Antibody variants against archaeal ribosomal protein S24e

An exposed valine, ringed by arginines and glutamates on neighboring strands, marks this site on the archaeal 30S ribosomal protein S24e. The binder is an antibody Fv. All structures and outcomes here are computed predictions, and none comes from an assay.

Target: MEIIDRKDNPLLNRVEMRFVWNHEGKATPTRREMVEAAAKSEPNAKKELTYIKDVRTVFGKGRTEGIALIYSSAESASMEPSYVSARHKDLFEESPSESKESTE

Starting Fv: VH: DVQLKQSGSSLVQPSQSLSVTCTVSGFSLTSYQVHWVRQSPGKGLEWLGVIYGSGKTDYNAAFISRLSITKDNSKSQVFFKMNSLQARDTAIYYCARDVDSSGNLVGMDYWGQGTSVTVSS VL: DIQVTQTPSSLSASLGGKVTITCKTSQDVGWFLAWYQHKPGKGPRLLIHYIDILQPGIPSRFSGSGSGRDYSFSISNLEPEDIATYYCLQLVDGGTFGGGTKLEIK

Folding the sequences together gives this model.
Amino acid sequence: MEIIDRKDNPLLNRVEMRFVWNHEGKATPTRREMVEAAAKSEPNAKKELTYIKDVRTVFGKGRTEGIALIYSSAESASMEPSYVSARHKDLFEESPSESKESTE
Amino acid sequence: DVQLKQSGSSLVQPSQSLSVTCTVSGFSLTSYQVHWVRQSPGKGLEWLGVIYGSGKTDYNAAFISRLSITKDNSKSQVFFKMNSLQARDTAIYYCARDVDSSGNLVGMDYWGQGTSVTVSS
Amino acid sequence: DIQVTQTPSSLSASLGGKVTITCKTSQDVGWFLAWYQHKPGKGPRLLIHYIDILQPGIPSRFSGSGSGRDYSFSISNLEPEDIATYYCLQLVDGGTFGGGTKLEIK
């Protein structure tokens, strides 16, 4: 994931990022993968407060474009439209057998 | 500092080949893509092709049958060869670095000085 | 093969004025569109990449916008140094330059 534009939005208490992802010869990244990559690219970001929107894959070119929104708090994140929140629901749901995930 | 230096101007007879060497400094050919573009009288700019950091190439379909782009990463050199030149191929030929180092084609931020090529009829 | 139609082919405008140049693509090129300035005797100069992101050192009076197949480039507060030919470039499937727009200031 390459971050091509980053803006702080203090009125909405979020960071707004435009990103591109080159996955030529690979599967299109999942929403979970995009959320994790965006949160990893921003200091102190929480993946539970990270939302991916306006996702578009350029047909036949192995490139995906999108917008990542990273909120500073759950209260600020509640301002997201319900359809966006629904797409991110349960991405990071705790499994019955908990395991440590290493961030690379 | 990023620089691209091209081999000198050529006077080419019809049906002969053009070879241009682009020697780069200030960046690695393993990370950045290098494009080739020409500017012809009356036609403006034409994109000819690109070589990726990986060594993969992509060519303009109009030129693919007579165009070859190769490189030597250790010598920081990109080699452009075009066969079967005709009068319409008279142009200034440029090598240029893509701004992106992650495998996307985004735009050409640094350009060579150009190689003027004249094809006499 | 992606075709790019750039309009107009030439413009004449006054100092301090504003001009707009349009590129239409035969296919959706997403955000993979750049804008160039080309002056006689010089190599091309990248102004804008990813539709609307200015290169370092490019004045904010240059701007880009668009999506899908329709892209625009504008210069506001025209200065004498803006006399040049301008090109768009798609880079999603190889590269295709627009036909160019020659700008003159009167």

Numbering is sequential along each chain rather than by an antibody scheme. Binder residues are labelled heavy or light, and all others belong to the target. Each mutant is built on and compared with the working design, the best so far.

Mutant 1. Light tyrosine 50 to histidine and light aspartate 52 to glycine alter CDR-L2. The tyrosine lies against Ile4 and Val20 and makes a backbone hydrogen bond with Arg18, while the aspartate forms a salt bridge with Arg18. Introducing the pair sharply lowers predicted affinity. No reliable pose emerges. Losing hydrophobic cover and a charge partner could both matter.

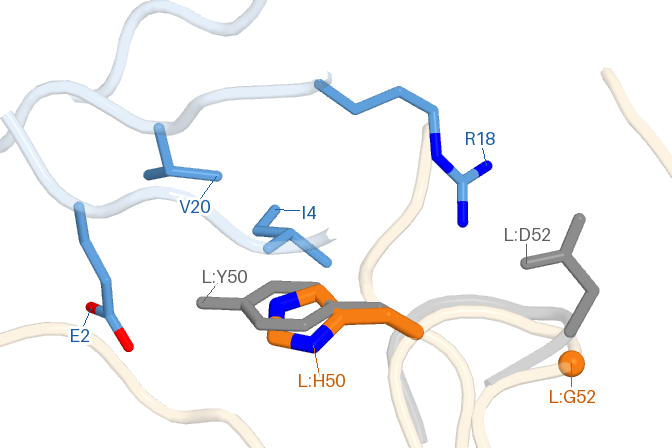
Light tyrosine 50 to histidine and aspartate 52 to glycine near Ile4, Arg18 and Val20, with old side chains gray, new ones orange and target residues blue. Dashes in these pictures mark polar contacts in a single prediction; the description keeps to bonds found in a majority of the models.

Mutant 2. In CDR-L1, light glycine 30 to serine accompanies light phenylalanine 32 to tyrosine. The glycine grazes Glu65, and the phenylalanine rests on Val20, Arg63 and Glu65. Given these swaps, the binder is predicted to bind far worse. Its placement becomes uncertain. Each swap adds a hydroxyl, perhaps where there is no room for one.

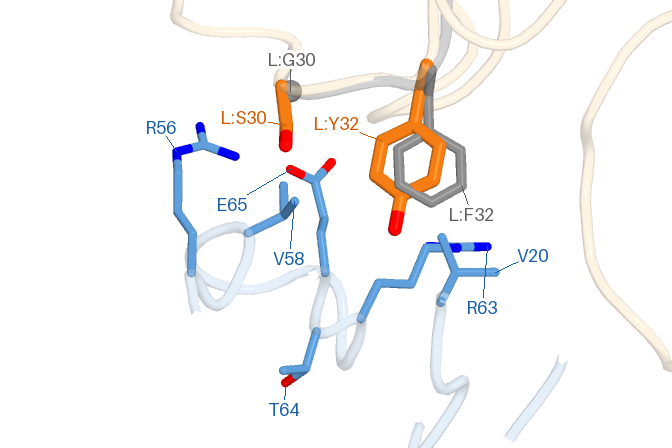
Light glycine 30 to serine and phenylalanine 32 to tyrosine, overlaid on the earlier pose near Val20, Arg63 and Glu65.

Mutant 3. The swaps are light aspartate 52 to asparagine and light aspartate 93 to glutamate, the latter in CDR-L3. The old residues form salt bridges with Arg18 and Lys61, respectively. With both changes, engagement is expected to be enhanced, and this becomes the working design. Light Asn52 hydrogen-bonds to Arg18, light Glu93 keeps the Lys61 bridge, and light Gln27 gains a hydrogen bond to Lys61. The longer acid may reach the lysine more comfortably, though neither swap is tested alone.

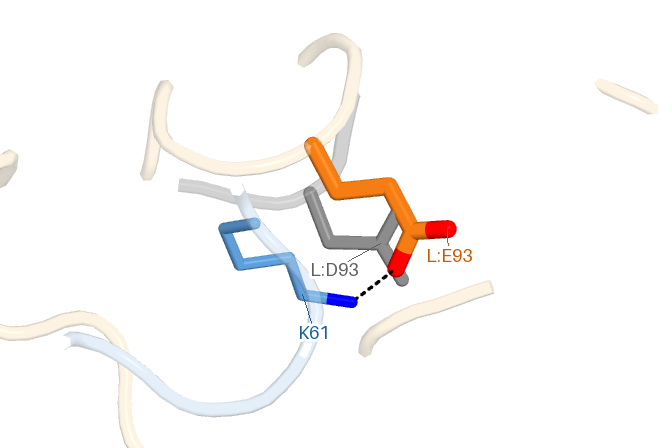
Light aspartate 93 to glutamate beside Lys61.

Mutant 4. Light tyrosine 50 to asparagine replaces the ring that covers Ile4 and Val20. In predicted binding, this is a large step backward from the working design. The model finds no dependable pose. As with histidine, a smaller polar side chain probably covers these hydrophobic residues poorly.

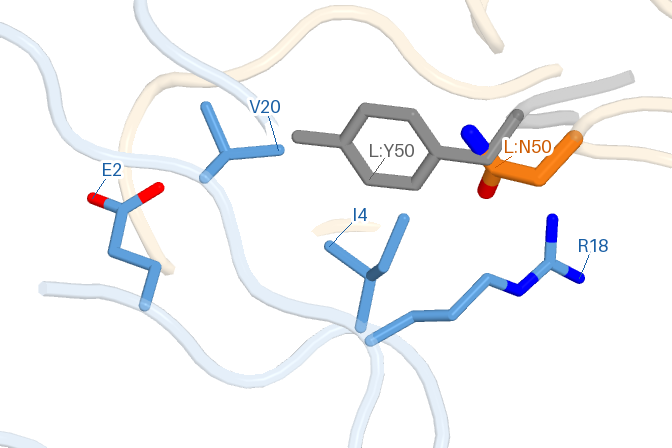
Light tyrosine 50 to asparagine near Glu2, Ile4, Arg18 and Val20.

Mutant 5. Light glycine 30 to glutamine comes with light glutamate 93 to glutamine. The glycine brushes Arg56, Val58 and Glu65, and the glutamate pairs with Lys61. Introducing both greatly reduces predicted affinity. The complex has no well-defined arrangement. Crowding at light position 30 and the missing charge are both plausible causes.

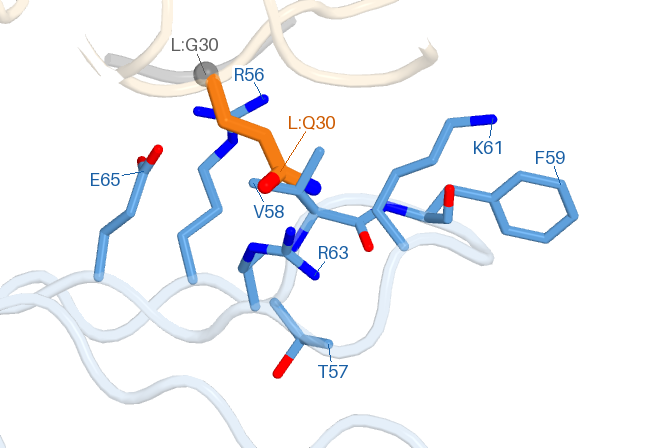
Light glycine 30 to glutamine, overlaid on the earlier pose near Arg56, Val58 and Glu65.

Mutant 6. Heavy aspartate 100 to serine changes a CDR-H3 residue that sits close to the like-charged Glu2. Given this swap, the binder is predicted to bind better, so the serine is carried forward. The serine and light Tyr50 both gain hydrogen bonds to Glu2, while heavy Asn104 loses its bond to Asn22. Trading repulsion for a neutral donor probably explains the gain.

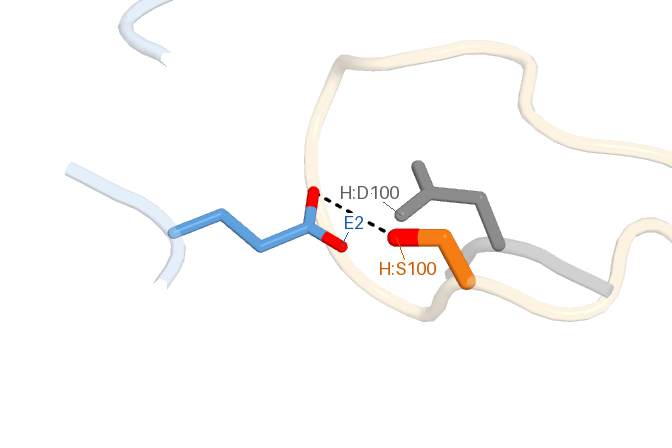
Heavy aspartate 100 to serine beside Glu2.

Mutant 7. Heavy glycine 103 to glutamine, in CDR-H3, joins light tryptophan 31 to phenylalanine, in CDR-L1. The glycine makes a backbone hydrogen bond with Asn22. The tryptophan spreads over Ile4, Arg18, Val20, Glu65 and Gly66, with a backbone hydrogen bond to Glu65. If the binder takes on both, engagement is expected to be impaired. The glutamine only skims Arg63, the phenylalanine misses Val20 and Gly66, and heavy Lys56 loses its salt bridge with Glu24. Reduced packing may contribute.

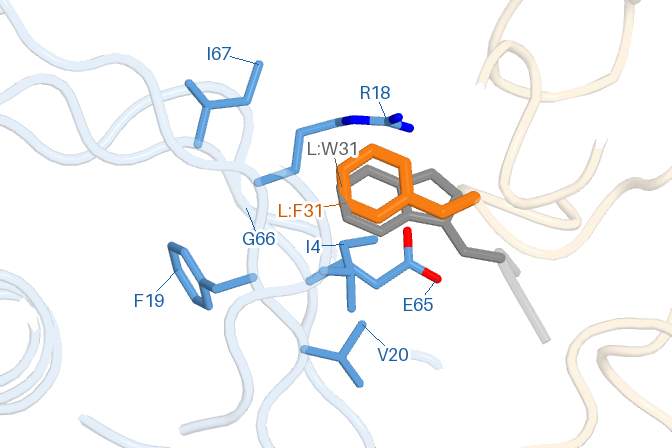
Light tryptophan 31 to phenylalanine among Ile4, Arg18, Val20, Glu65 and Gly66.

Mutant 8. Light tryptophan 31 to phenylalanine now stands alone, replacing the same broad contact across the strands. In predicted binding, it is a major step down from the working design. The smaller ring again leaves Val20 and Gly66, and the hydrogen bonds from light Gln27 to Lys61 and light Tyr50 to Glu2 disappear. In this setting, phenylalanine seems to fill the surface less well.

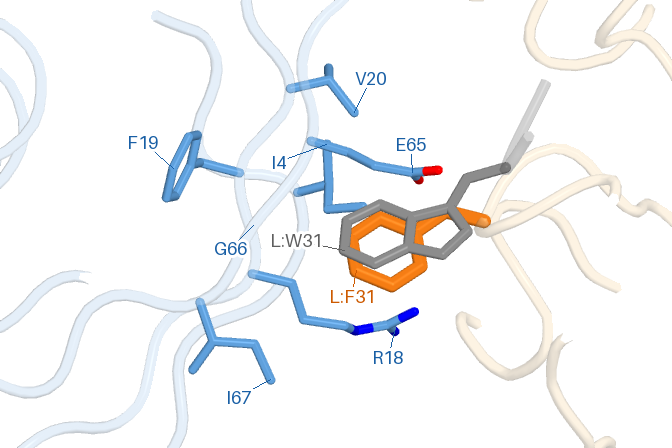
Light tryptophan 31 to phenylalanine, on its own, near Ile4, Val20 and Gly66.

Mutant 9. Light tryptophan 31 to phenylalanine is paired with light valine 92 to aspartate. The tryptophan spans the strands as before, and the valine, in CDR-L3, leans on Lys61. Introducing the two raises predicted affinity, and both enter the working design. Light Asp92 forms salt bridges with Arg56 and Arg63 and a backbone hydrogen bond with Arg63, despite lying near Glu65. The phenylalanine now reaches Gly66, while heavy Gly103 lets go of Asn22. Comparison with mutant 8 credits the aspartate, whose pairing with the arginines probably outweighs repulsion from Glu65.

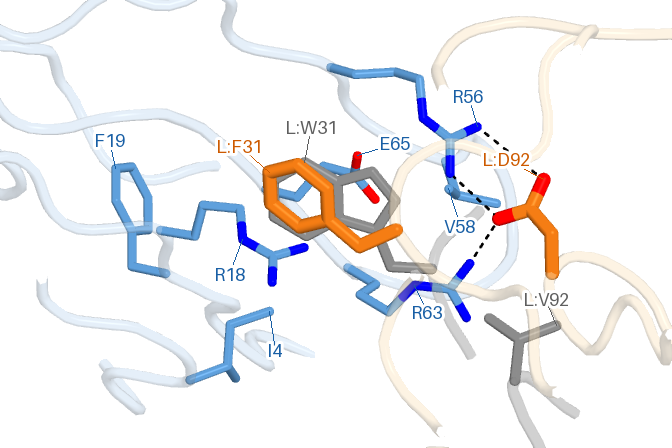
Light tryptophan 31 to phenylalanine and valine 92 to aspartate near Ile4, Arg18, Arg56, Arg63 and Glu65.

Mutant 10. Light phenylalanine 32 to arginine replaces a ring resting on Val20 and Arg63. Given this swap, the binder is predicted to bind much worse. The arginine forms a salt bridge with Glu65, but leaves Val20 and brings positive charge against Arg63. The bridge apparently cannot repay those costs.

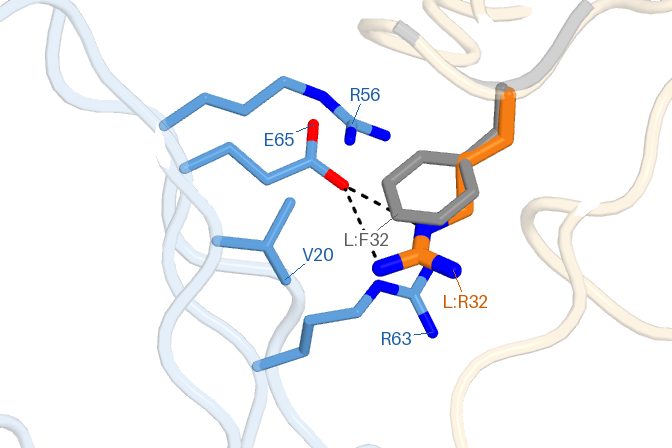
Light phenylalanine 32 to arginine among Val20, Arg63 and Glu65.

Mutant 11. Heavy aspartate 58 to tryptophan changes a CDR-H2 residue in only glancing contact with Lys61. With this swap, engagement is expected to be impaired. The tryptophan is just as peripheral, so the contacts do not explain the decline.

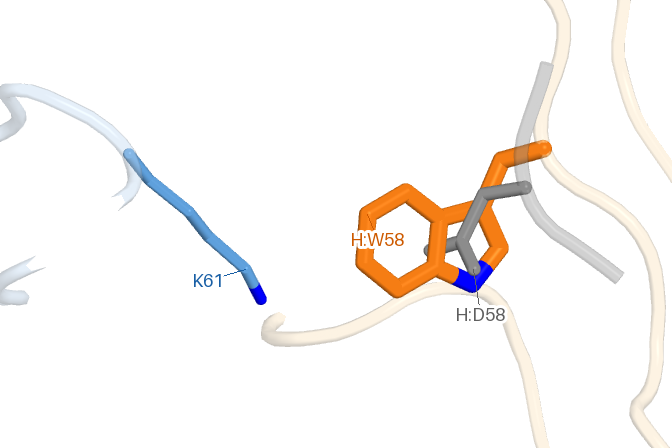
Heavy aspartate 58 to tryptophan near Lys61.

Mutant 12. Heavy serine 102 to tyrosine replaces a CDR-H3 hydrogen-bond partner of Glu2. In predicted binding, this is a step backward from the working design. The tyrosine finds no lasting contact with the target, perhaps because its hydroxyl sits too far from the backbone to take the serine's place.

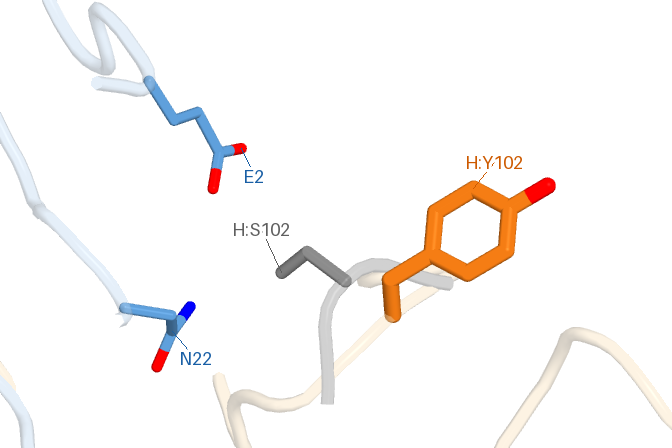
Heavy serine 102 to tyrosine near Glu2 and Asn22.

Mutant 13. Light phenylalanine 31 to methionine comes with light isoleucine 51 to valine, in CDR-L2. The phenylalanine covers Ile4, Arg18, Glu65 and Gly66, and the isoleucine just reaches Arg18. Introducing the pair lowers predicted affinity. Methionine gains Val20 but gives up Arg18 and Gly66, while the valine remains marginal. A flexible chain may suit this surface less than a flat ring, though the swaps are not separated.

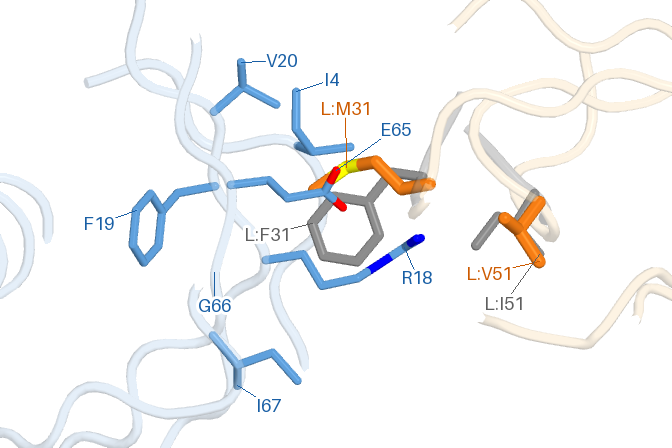
Light phenylalanine 31 to methionine and isoleucine 51 to valine near Ile4, Arg18, Val20 and Gly66.

Mutant 14. Heavy glycine 103 to glutamine is tried alone, at a position that now has no stable contact with the target. Given this swap, the binder is predicted to bind better, and the working design adopts it. The glutamine settles against Asn22, although heavy Ser102 loses its bond to Glu2. The added packing probably helps, and its absence in mutant 7 suggests that it depends on the surrounding residues.

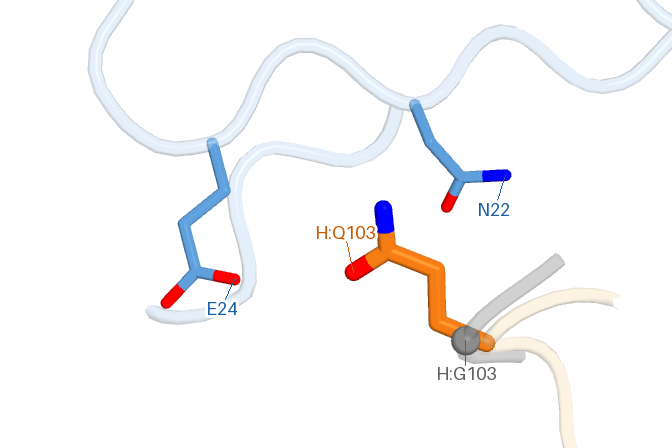
Heavy glycine 103 to glutamine near Asn22 and Glu24.

Mutant 15. Heavy lysine 56 to asparagine, in CDR-H2, accompanies light aspartate 92 to tyrosine. The lysine by now only grazes Glu24, whereas the aspartate bridges Arg56 and Arg63. If the binder takes on both, engagement is expected to be severely impaired. No trustworthy pose results. Losing the arginines' partner is the likelier cause, though it is not isolated.

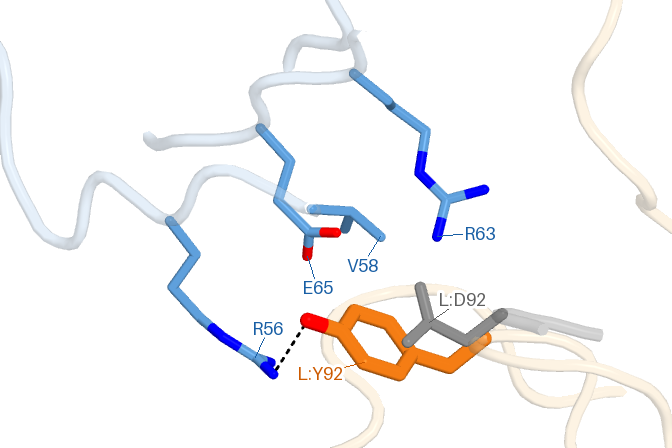
Light aspartate 92 to tyrosine near Arg56, Arg63 and Glu65.

Mutant 16. Light aspartate 28 to arginine and light phenylalanine 31 to leucine both lie in CDR-L1. The aspartate holds Arg56 through a salt bridge, packing and a backbone hydrogen bond, and the phenylalanine covers Ile4, Arg18, Glu65 and Gly66. In predicted binding, the pair falls far behind the working design. The new arginine scarcely meets Arg56, and leucine loses Ile4 and Gly66. Charge reversal and thinner packing may both contribute.

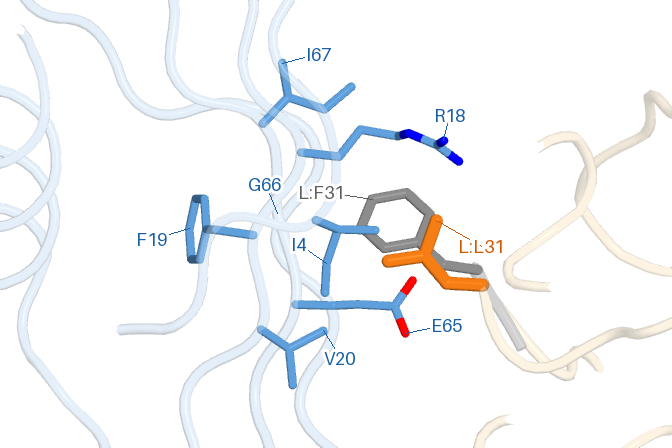
Light phenylalanine 31 to leucine near Ile4, Arg18, Glu65 and Gly66.

Mutant 17. Light valine 29 to aspartate comes with light glycine 30 to tyrosine. The valine makes a backbone hydrogen bond with Arg56, and the glycine brushes Arg56 and Glu65. Introducing them steeply lowers predicted affinity. The pose is unresolved. Either swap could distort CDR-L1, and every replacement of this glycine has fared badly, though always alongside another swap.

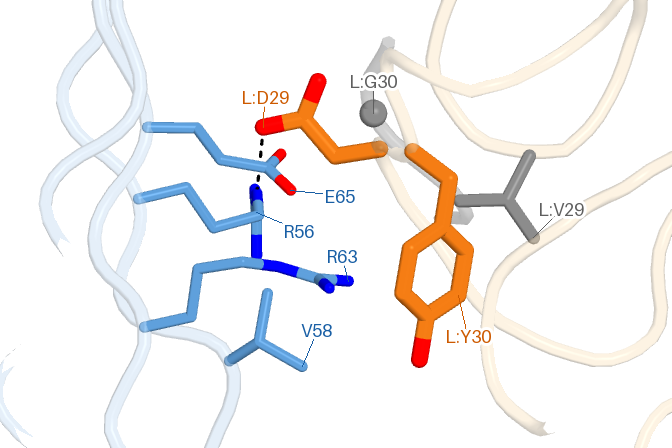
Light valine 29 to aspartate and glycine 30 to tyrosine near Arg56, Val58 and Glu65.

The best design overall is mutant 14, which has a confidently modelled interface and is predicted to bind far better than the start. It carries heavy Ser100 and Gln103 with light Phe31, Asn52, Asp92 and Glu93.

Final Fv: VH: DVQLKQSGSSLVQPSQSLSVTCTVSGFSLTSYQVHWVRQSPGKGLEWLGVIYGSGKTDYNAAFISRLSITKDNSKSQVFFKMNSLQARDTAIYYCARDVSSSQNLVGMDYWGQGTSVTVSS VL: DIQVTQTPSSLSASLGGKVTITCKTSQDVGFFLAWYQHKPGKGPRLLIHYINILQPGIPSRFSGSGSGRDYSFSISNLEPEDIATYYCLQLDEGGTFGGGTKLEIK

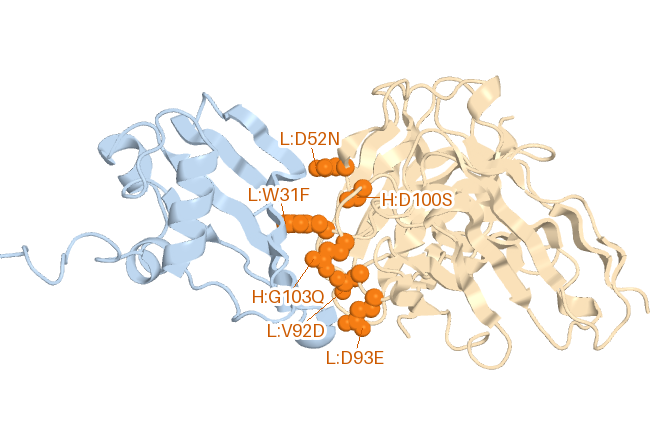
The final complex, with the target pale blue, the binder pale orange and side chains that differ from the start as orange spheres.

The predictions favor an interface carried mainly by the light chain, with aromatic rings at its center and acids facing the target's basic patch. Light Phe31, Phe32 and Tyr50 cover the surface around Ile4 and Val20, although phenylalanine at light position 31 comes out ahead of tryptophan only when light Asp92 accompanies it. Light Asp28 and Asp92 meet Arg56 and Arg63, light Glu93 lies against Lys61, and neutral light Asn52 suffices for Arg18. On the heavy chain, neutral polar side chains are favored near Glu2 and Asn22, namely heavy Ser100, Gln103 and Asn104.

The predictions disfavor an acid beside Glu2, positive charge facing Arg56 or Arg63, nonaromatic replacements for the central rings, and bulky rings at heavy positions 58 and 102. More tentatively, they favor leaving light Gly30 without a side chain.